Mutational analysis of a minibinder against a DUF7683 domain-containing protein

The target is a DUF7683 domain-containing protein from a Pyrinomonadaceae bacterium.

Target sequence: MSNSQITETISATPGVALVERVMTVFDNETERLVTEYPLDSFDLKDFKHQFAVTDDDDPLMYNVYPVAPKDGGFVSKYLNGEVVFDFDKNAYFIECYDAG

Starting binder sequence: SVSFKEFRKELAGLNPEYPEKAEPVKEILREVKEEAKAGNLDEQQIREGKHLVKLLLLFIEQQGDEKYSEIEEEAEEALEALEAQ

Computed backbone of the complex, before any changes:
């Protein structure tokens, strides 16, 4: 069980769905989805703080959040340096997939 | 024609304090449903549609009330149409 941590066991919190957190990339001219990147080691509390997500509105951050230039450095930490942001060409969003 | 970038922008604009302003999301859900039934969505668009509709349903569920009940019904219909593909 080297990488199988207790976190593989299902969340004990009732009503919390299992989700995968990603950043999606759209080409601004074509408006097509170009690609998606998983957000490694996603931290809900840190992302809610960065994107100003309140518990009253979206406590589990299930909605879609645009990534502005001011957010790029923060998000890069969860992308393993795989993405060079180009906000003139692309739009970026934080989203999640229902994994459950 | 359905723009999944526009769908994301409308989702991002949802504000539970003003649920009546969610009409654009309801319109996009209708468009997604109609395009799915017409066979006008490719395989990636079907995956995107399912993804966004399922997240919307989770978002609505976490609200814990009925303020989005019409949107929820439209989302369930759109999901059914997408899943039939």
């Amino acid at each position: 069980m080297s990488n199988s941590q207790i976190t593989e066991t299902i969340s004990a919190t009732p009503g919390v769905a299992l989700v995968e957190r990603v950043m999606t990339v759209f080409d601004n001219e074509t408006e097509r989805l170009v690609t998606e990147y998983p957000l490694d080691s996603f931290d809900l509390k840190d992302f809610k703080h960065q994107f100003a997500v309140t518990d009253d509105d979206d406590p589990l951050m299930y909605n879609v959040y645009p990534v502005a230039p001011k957010d790029g450095g923060f998000v890069s930490k969860y992308l393993n340096g795989e993405v060079v942001f180009d906000f003139d060409k692309n739009a970026y969003f934080i989203e999640c997939y229902d994994a459950g | 024609s359905v723009s999944f970038k526009e769908f994301r922008k409308e989702l991002a604009g949802l504000n539970p304090e003003y649920p009546e302003k969610a009409e654009p999301v309801k319109e996009i859900l209708r468009e997604v449903k109609e395009e799915a039934k017409a066979g006008n969505l490719d395989e990636q668009q079907i995956r995107e549609g399912k993804h966004l509709v399922k997240l919307l349903l989770l978002f609505i569920e976490q609200q814990g009330d009925e303020k989005y009940s019409e949107i929820e019904e439209e989302a369930e219909e759109a999901l059914e149409a997408l899943e039939a593909q």

All structures and binding outcomes here are predicted from modelled interfaces, and none is measured.

The first trial introduces p.Phe4Val in helix 1 of the binder, where Phe4 only grazes target Phe26. The p.Phe4Val variant is predicted to lose affinity. Val4 makes marginal contact with target Phe26 and Glu31, and binder Gln44 gains a contact with target Arg32. These small changes do not explain the loss, although the larger ring may support the binder's own fold. The starting design remains the parent sequence, the best design so far and the basis for the next trial.

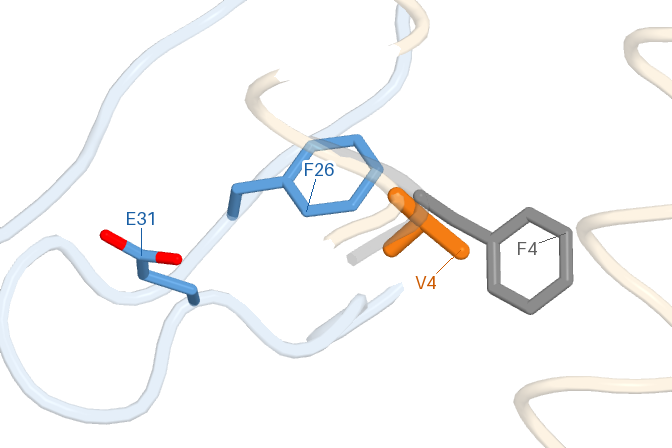
Binder mutation p.Phe4Val, with the old side chain in gray, the new one in orange, and target Phe26 and Glu31 in blue. In every panel, a dashed line is a polar contact in that particular model; some don't hold up in repeat predictions, and the text doesn't count them.

Trial 2 combines p.Leu11Phe + p.Ala12Ile in helix 1. Binder Leu11 rests against target Val64 and hydrogen bonds through its backbone to target Asn63, while binder Ala12 meets target Pro66. The pair gives a far worse binder in the prediction, with no reliable placement on the target. Both side chains grow, so crowding of a close-fitting surface is plausible, but neither mutation can be blamed individually.

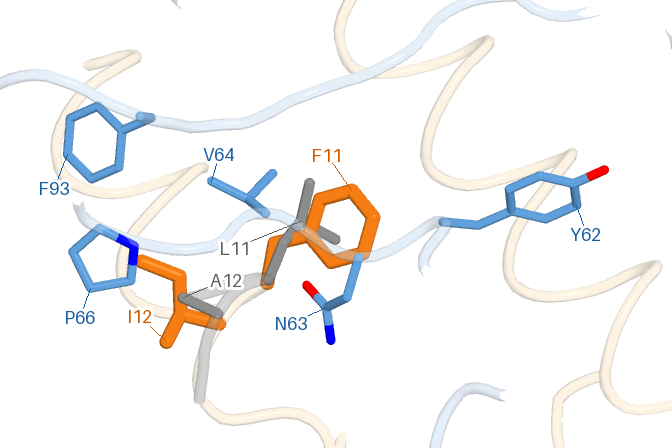
Binder mutations p.Leu11Phe + p.Ala12Ile, with target Tyr62, Asn63, Val64, Pro66 and Phe93.

Trial 3 makes p.Gln62Glu in helix 3. Binder Gln62 lies against a target loop, touching Asp58, Pro59 and Tyr62 and hydrogen bonding to Asp58 and the Leu60 backbone. Predicted binding after the mutation is stronger. Glu62 keeps the packing and the backbone hydrogen bond, but trades the bond to target Asp58 for a close approach of two negative charges. That would normally be unfavorable, so the contacts do not account for the gain. This variant becomes the parent sequence.

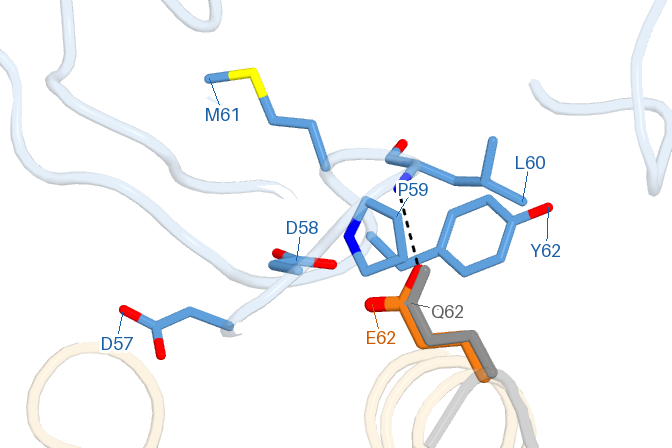
Binder mutation p.Gln62Glu, with target residues Asp57 through Tyr62.

Trial 4 tests p.Phe59Arg in helix 3, where the binder's aromatic ring lies against target Asp58 and Asn63. The variant loses computed affinity and is set aside. Arg59 touches and hydrogen bonds to target Asn63, but neither it nor binder Glu62 now packs against target Asp58. Binder Leu55 also exchanges target Asn63 and Val64 for Cys96. The ring probably seats this loop better than a flexible cation does, despite the acidic residues nearby.

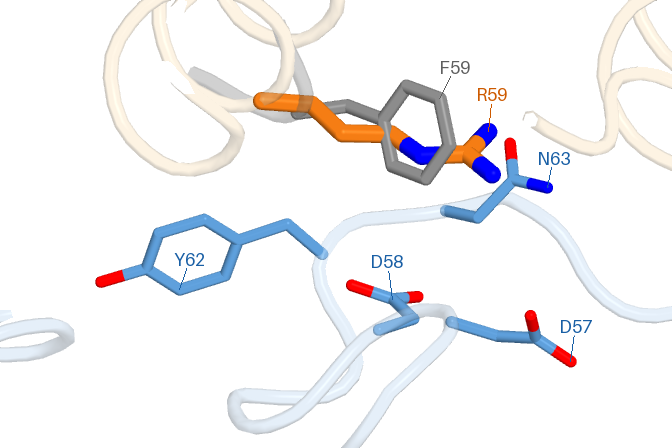
Binder mutation p.Phe59Arg, with target Asp57, Asp58, Tyr62 and Asn63.

In trial 5, p.Glu62Ile replaces the binder glutamate that contacts target Asp58, Pro59 and Tyr62 and bonds to the Leu60 backbone. The result is a worse predicted binder, and Glu62 stays. Ile62 touches target Ile6 instead of the loop, while binder Leu58 and Phe59 lose their respective contacts with target Tyr62 and Asp58. New contacts elsewhere, including a salt bridge from binder Lys5 to target Glu31, do not compensate. The loop appears to need a hydrogen-bonding partner, which glutamine and glutamate can supply and isoleucine cannot.

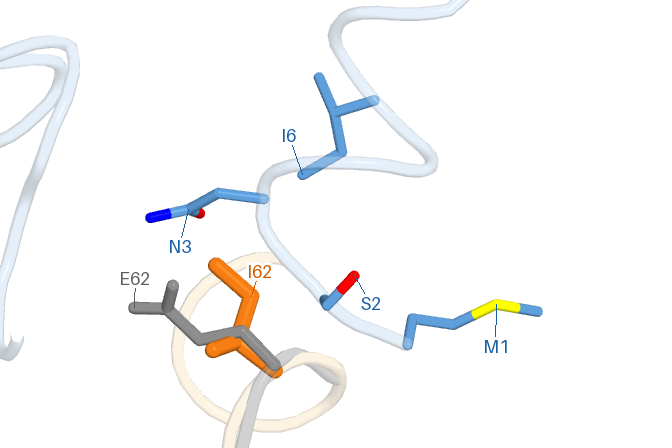
Binder mutation p.Glu62Ile, with the old binder laid onto the new pose and target Met1, Ser2, Asn3 and Ile6 drawn.

Trial 6 places p.Pro16Asp in a binder loop, where Pro16 touches target Asp57. Modelled binding after this change is weaker. Asp16 brings a negative charge close to target Asp57, and the salt bridge between binder Asp42 and target Arg32 disappears. Charge repulsion and the loss of proline's rigidity may each contribute.

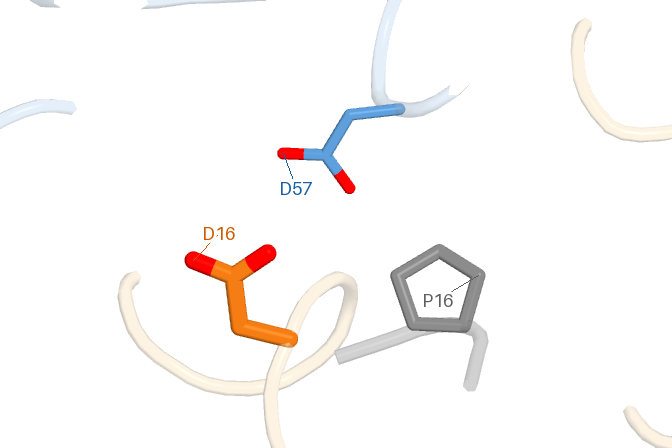
Binder mutation p.Pro16Asp beside target Asp57, with the old binder laid onto the new pose.

Trial 7 examines p.His51Leu in helix 3. Binder His51 hydrogen bonds to target Glu95 and sits against target Tyr97, both strand residues. The variant is predicted to lose a great deal of affinity, and no dependable bound arrangement emerges. Leucine offers neither a flat ring nor polar side-chain atoms, which suggests that this site relies on one or both.

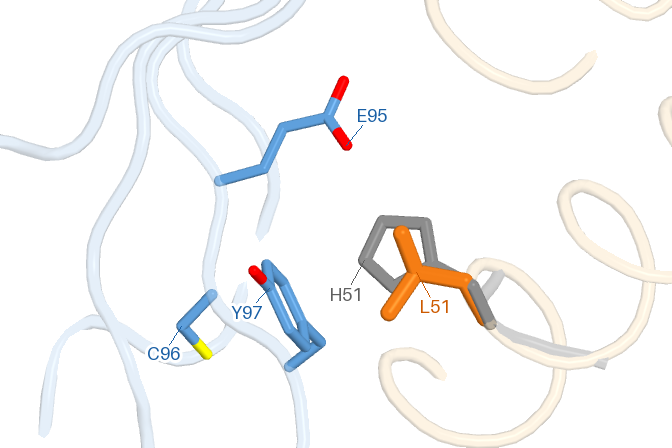
The p.His51Leu binder variant laid onto the earlier design's pose, with target Glu95, Cys96 and Tyr97.

Trial 8 makes p.Glu48Thr a turn earlier in the same helix, where binder Glu48 leans on target Leu33. The prediction is a much poorer binder whose position on the target is uncertain. Threonine may be too short to reach Leu33, and its branching near the backbone is less suited to a helix.

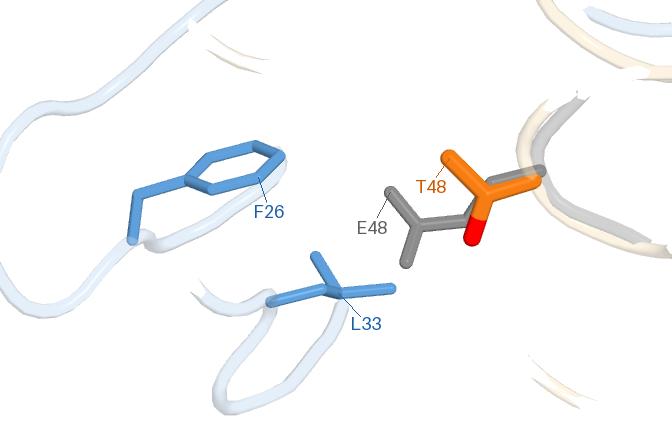
The p.Glu48Thr binder variant laid onto the earlier design's pose, with target Phe26 and Leu33.

Trial 9 introduces p.Lys5Leu in helix 1. In the parent sequence, binder Lys5 hydrogen bonds to target Asn28 and touches target Glu31. Binding after p.Lys5Leu is predicted to be far stronger. Leu5 gives up the hydrogen bond, keeps the Glu31 contact and settles against target Phe26 and Phe93. Covering these aromatic strand residues with a nonpolar side chain is probably worth more than an exposed polar interaction. The mutation joins p.Gln62Glu in the parent sequence.

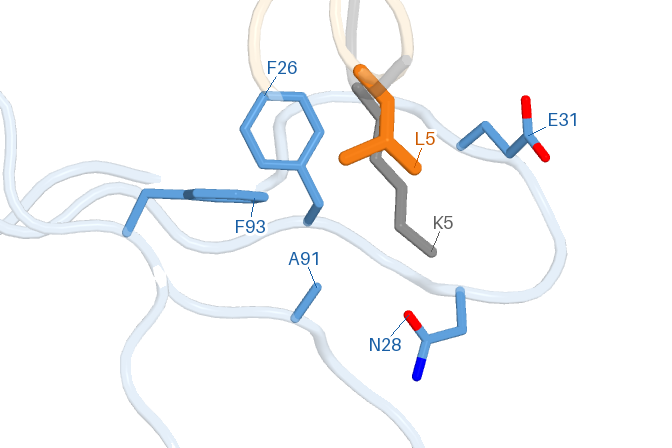
Binder mutation p.Lys5Leu, with target Phe26, Asn28, Glu31, Ala91 and Phe93.

Trial 10 tests p.Lys9Arg one turn along helix 1, where binder Lys9 just brushes target Phe93. The variant keeps roughly the same predicted affinity. Arg9 makes fuller contact with Phe93, but this apparently adds little at the edge of the aromatic patch. The mutation is not carried forward.

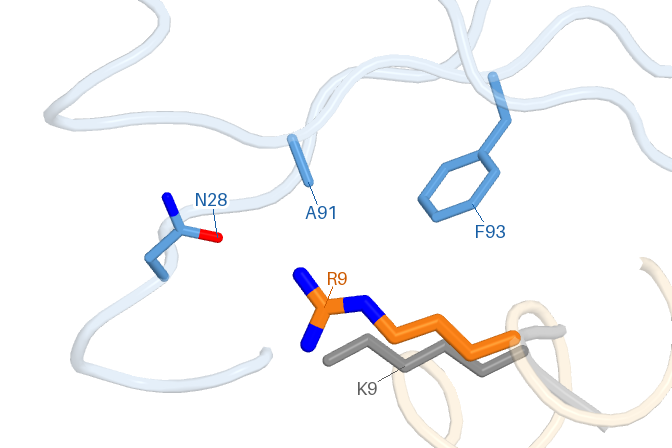
Binder mutation p.Lys9Arg, with target Asn28, Ala91 and Phe93.

In trial 11, p.Lys54Tyr changes a helix 3 residue that has no consistent target contact in the current parent sequence. The computed outcome is a far worse binder. Tyr54 lies against target Asp98, while binder Leu58 loses its own contact with that residue. The bulky ring may displace Leu58, and removing a positive charge near an aspartate may add to the cost.

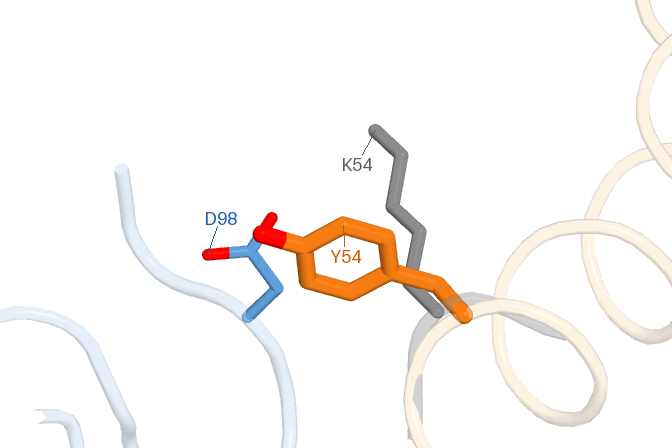
Binder mutation p.Lys54Tyr, with target Asp98.

Trial 12 makes p.Leu55Gln in helix 3, where binder Leu55 contacts target Tyr62, Asn63 and Val64. Binding is expected to be stronger after this mutation. In place of those contacts, Gln55 hydrogen bonds to the backbone of target Cys96. The amide likely satisfies a polar group on the strand that leucine cannot pair with. The parent sequence now also carries p.Leu55Gln.

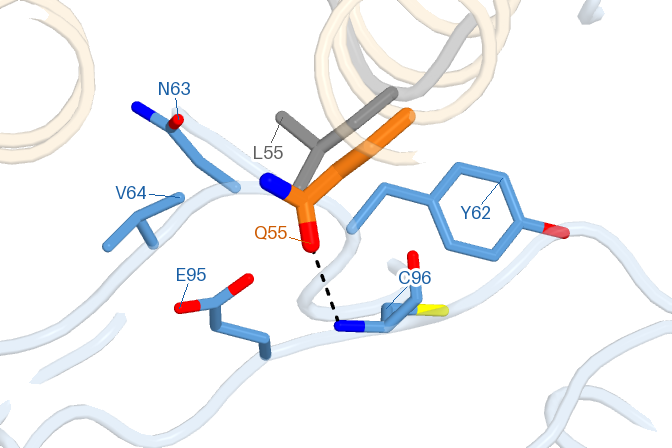
Binder mutation p.Leu55Gln, with target Tyr62, Asn63, Val64, Glu95 and Cys96.

Trial 13 introduces p.Glu61Pro at a helix 3 position with no persistent target contact. The variant loses affinity in the model. Pro61 does not engage the target either, and binder Pro16 and Glu17 no longer sit close to target Asp57. Proline lacks the backbone amide hydrogen used in a helix, so the effect is probably an indirect one caused by distortion of the binder.

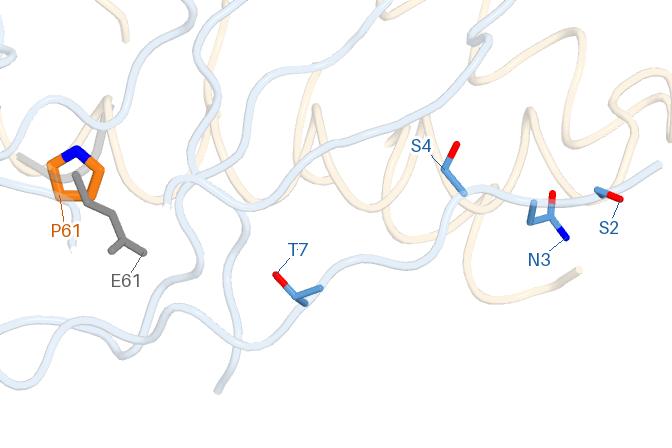
Binder mutation p.Glu61Pro, with target Ser2, Asn3, Ser4 and Thr7.

Trial 14 combines p.Leu52Val + p.Glu62Gln in helix 3. Binder Leu52 only skims target Glu95, while binder Glu62 contacts target Asp58, Pro59, Tyr62 and the Leu60 backbone. Together the mutations give a better predicted binder, and both enter the parent sequence. Val52 has no stable target contact. The restored Gln62 keeps the loop contacts, hydrogen bonds to target Asp58 again and adds packing against target Leu60. Elsewhere, binder Gln55 gains a hydrogen bond to target Glu95, binder Ala12 meets target Pro66, and binder Glu6 approaches the like-charged target Glu31. Relief of repulsion at Asp58 is not a sufficient explanation, because glutamate is favored over glutamine in trial 3. The benefit may depend on Val52 or on the mutations adopted in between, and neither change can take the credit alone.

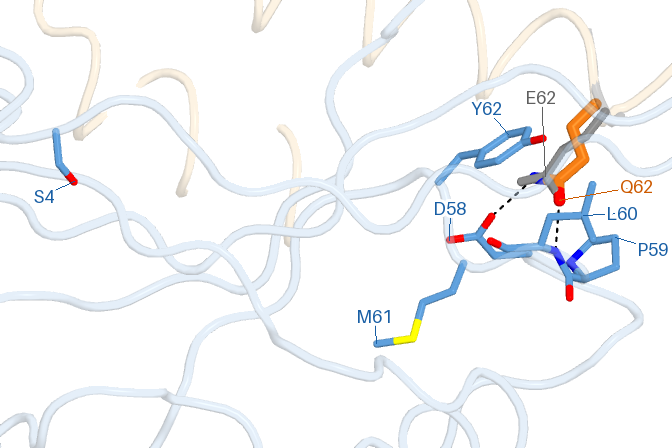
Binder mutation p.Glu62Gln, with target Ser4 and Asp58 through Tyr62.

Trial 15 tests p.Asp42Phe in a binder loop, where Asp42 forms a salt bridge with target Arg32. Predicted binding afterward is about the same. Phe42 finds no lasting partner, and binder Gln44 loses its hydrogen bond to the backbone of target Leu33. These polar contacts therefore seem to contribute little on balance. The parent sequence is unchanged.

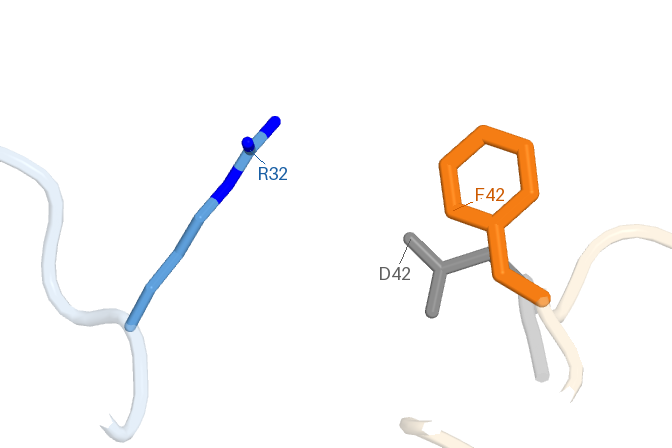
Binder mutation p.Asp42Phe, with target Arg32.

Trial 16 pairs p.Pro16Glu + p.Gln55Ser. In the binder loop, Pro16 touches target Asp57, and in helix 3, Gln55 contacts target Glu95 and Cys96, hydrogen bonding to the former and to the backbone of the latter. The variant is predicted to keep about the same affinity and is not adopted. Ser55 retains only the Cys96 backbone bond, and Glu16 sits near the like charge of target Asp57. Among other shifts, binder Asn15 gains a hydrogen bond to target Asn63, and binder Glu48 and Phe59 reach target Phe26 and Tyr62, respectively. The backbone bond may be what matters most at position 55, and an acid at position 16 need not always weaken the modelled complex, but opposing effects of the two mutations could also cancel.

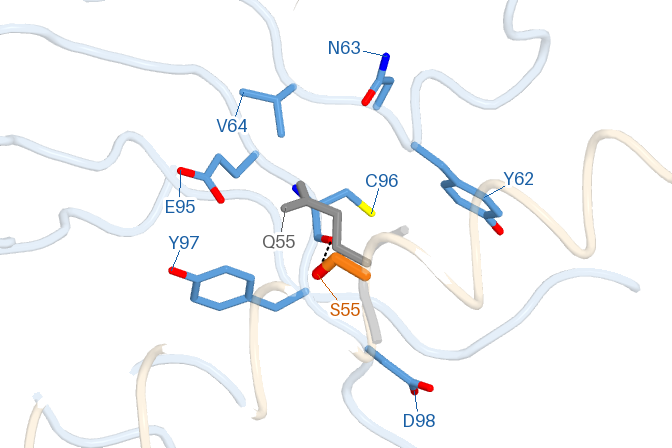
Binder mutation p.Gln55Ser, with target Tyr62 through Val64 and Glu95 through Asp98.

The best design overall is that of trial 14, which is predicted to bind far more strongly than the starting binder and has a confidently modelled interface. It carries p.Lys5Leu + p.Leu52Val + p.Leu55Gln, with position 62 back at its original glutamine.

Final binder sequence: SVSFLEFRKELAGLNPEYPEKAEPVKEILREVKEEAKAGNLDEQQIREGKHVVKQLLLFIEQQGDEKYSEIEEEAEEALEALEAQ

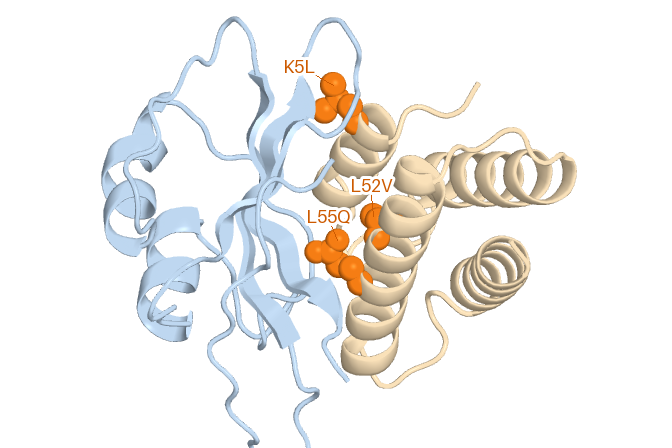
The whole final complex, with the target in pale blue, the binder in pale orange and the side chains that differ from the start as orange spheres.

The predictions favor a binder that covers the target's aromatic patch with nonpolar surface and meets the neighboring strand and loop with hydrogen bonds. On helix 1, this means a hydrophobic residue such as Leu5 against target Phe26 and Phe93. Binder Arg8, which is not varied, shares that patch and forms a salt bridge with target Glu95, while binder Leu11 and the small Ala12 fit against target Val64 and Pro66. On helix 3, the favored residues are the long Glu48 against target Leu33, the polar ring of His51 against target Tyr97, and a hydrogen-bonding side chain such as Gln55 at the backbone of target Cys96. The target loop from Asp58 to Asn63 is best met by binder Leu58, an aromatic Phe59, and glutamine or glutamate at position 62.

The predictions disfavor enlarging binder positions 11 and 12 together, valine at 4, aspartate at 16, threonine at 48, tyrosine at 54 and arginine at 59. They also argue against aliphatic replacements for the polar residues at 51 and 62, and against proline within helix 3, even at a position that does not touch the target.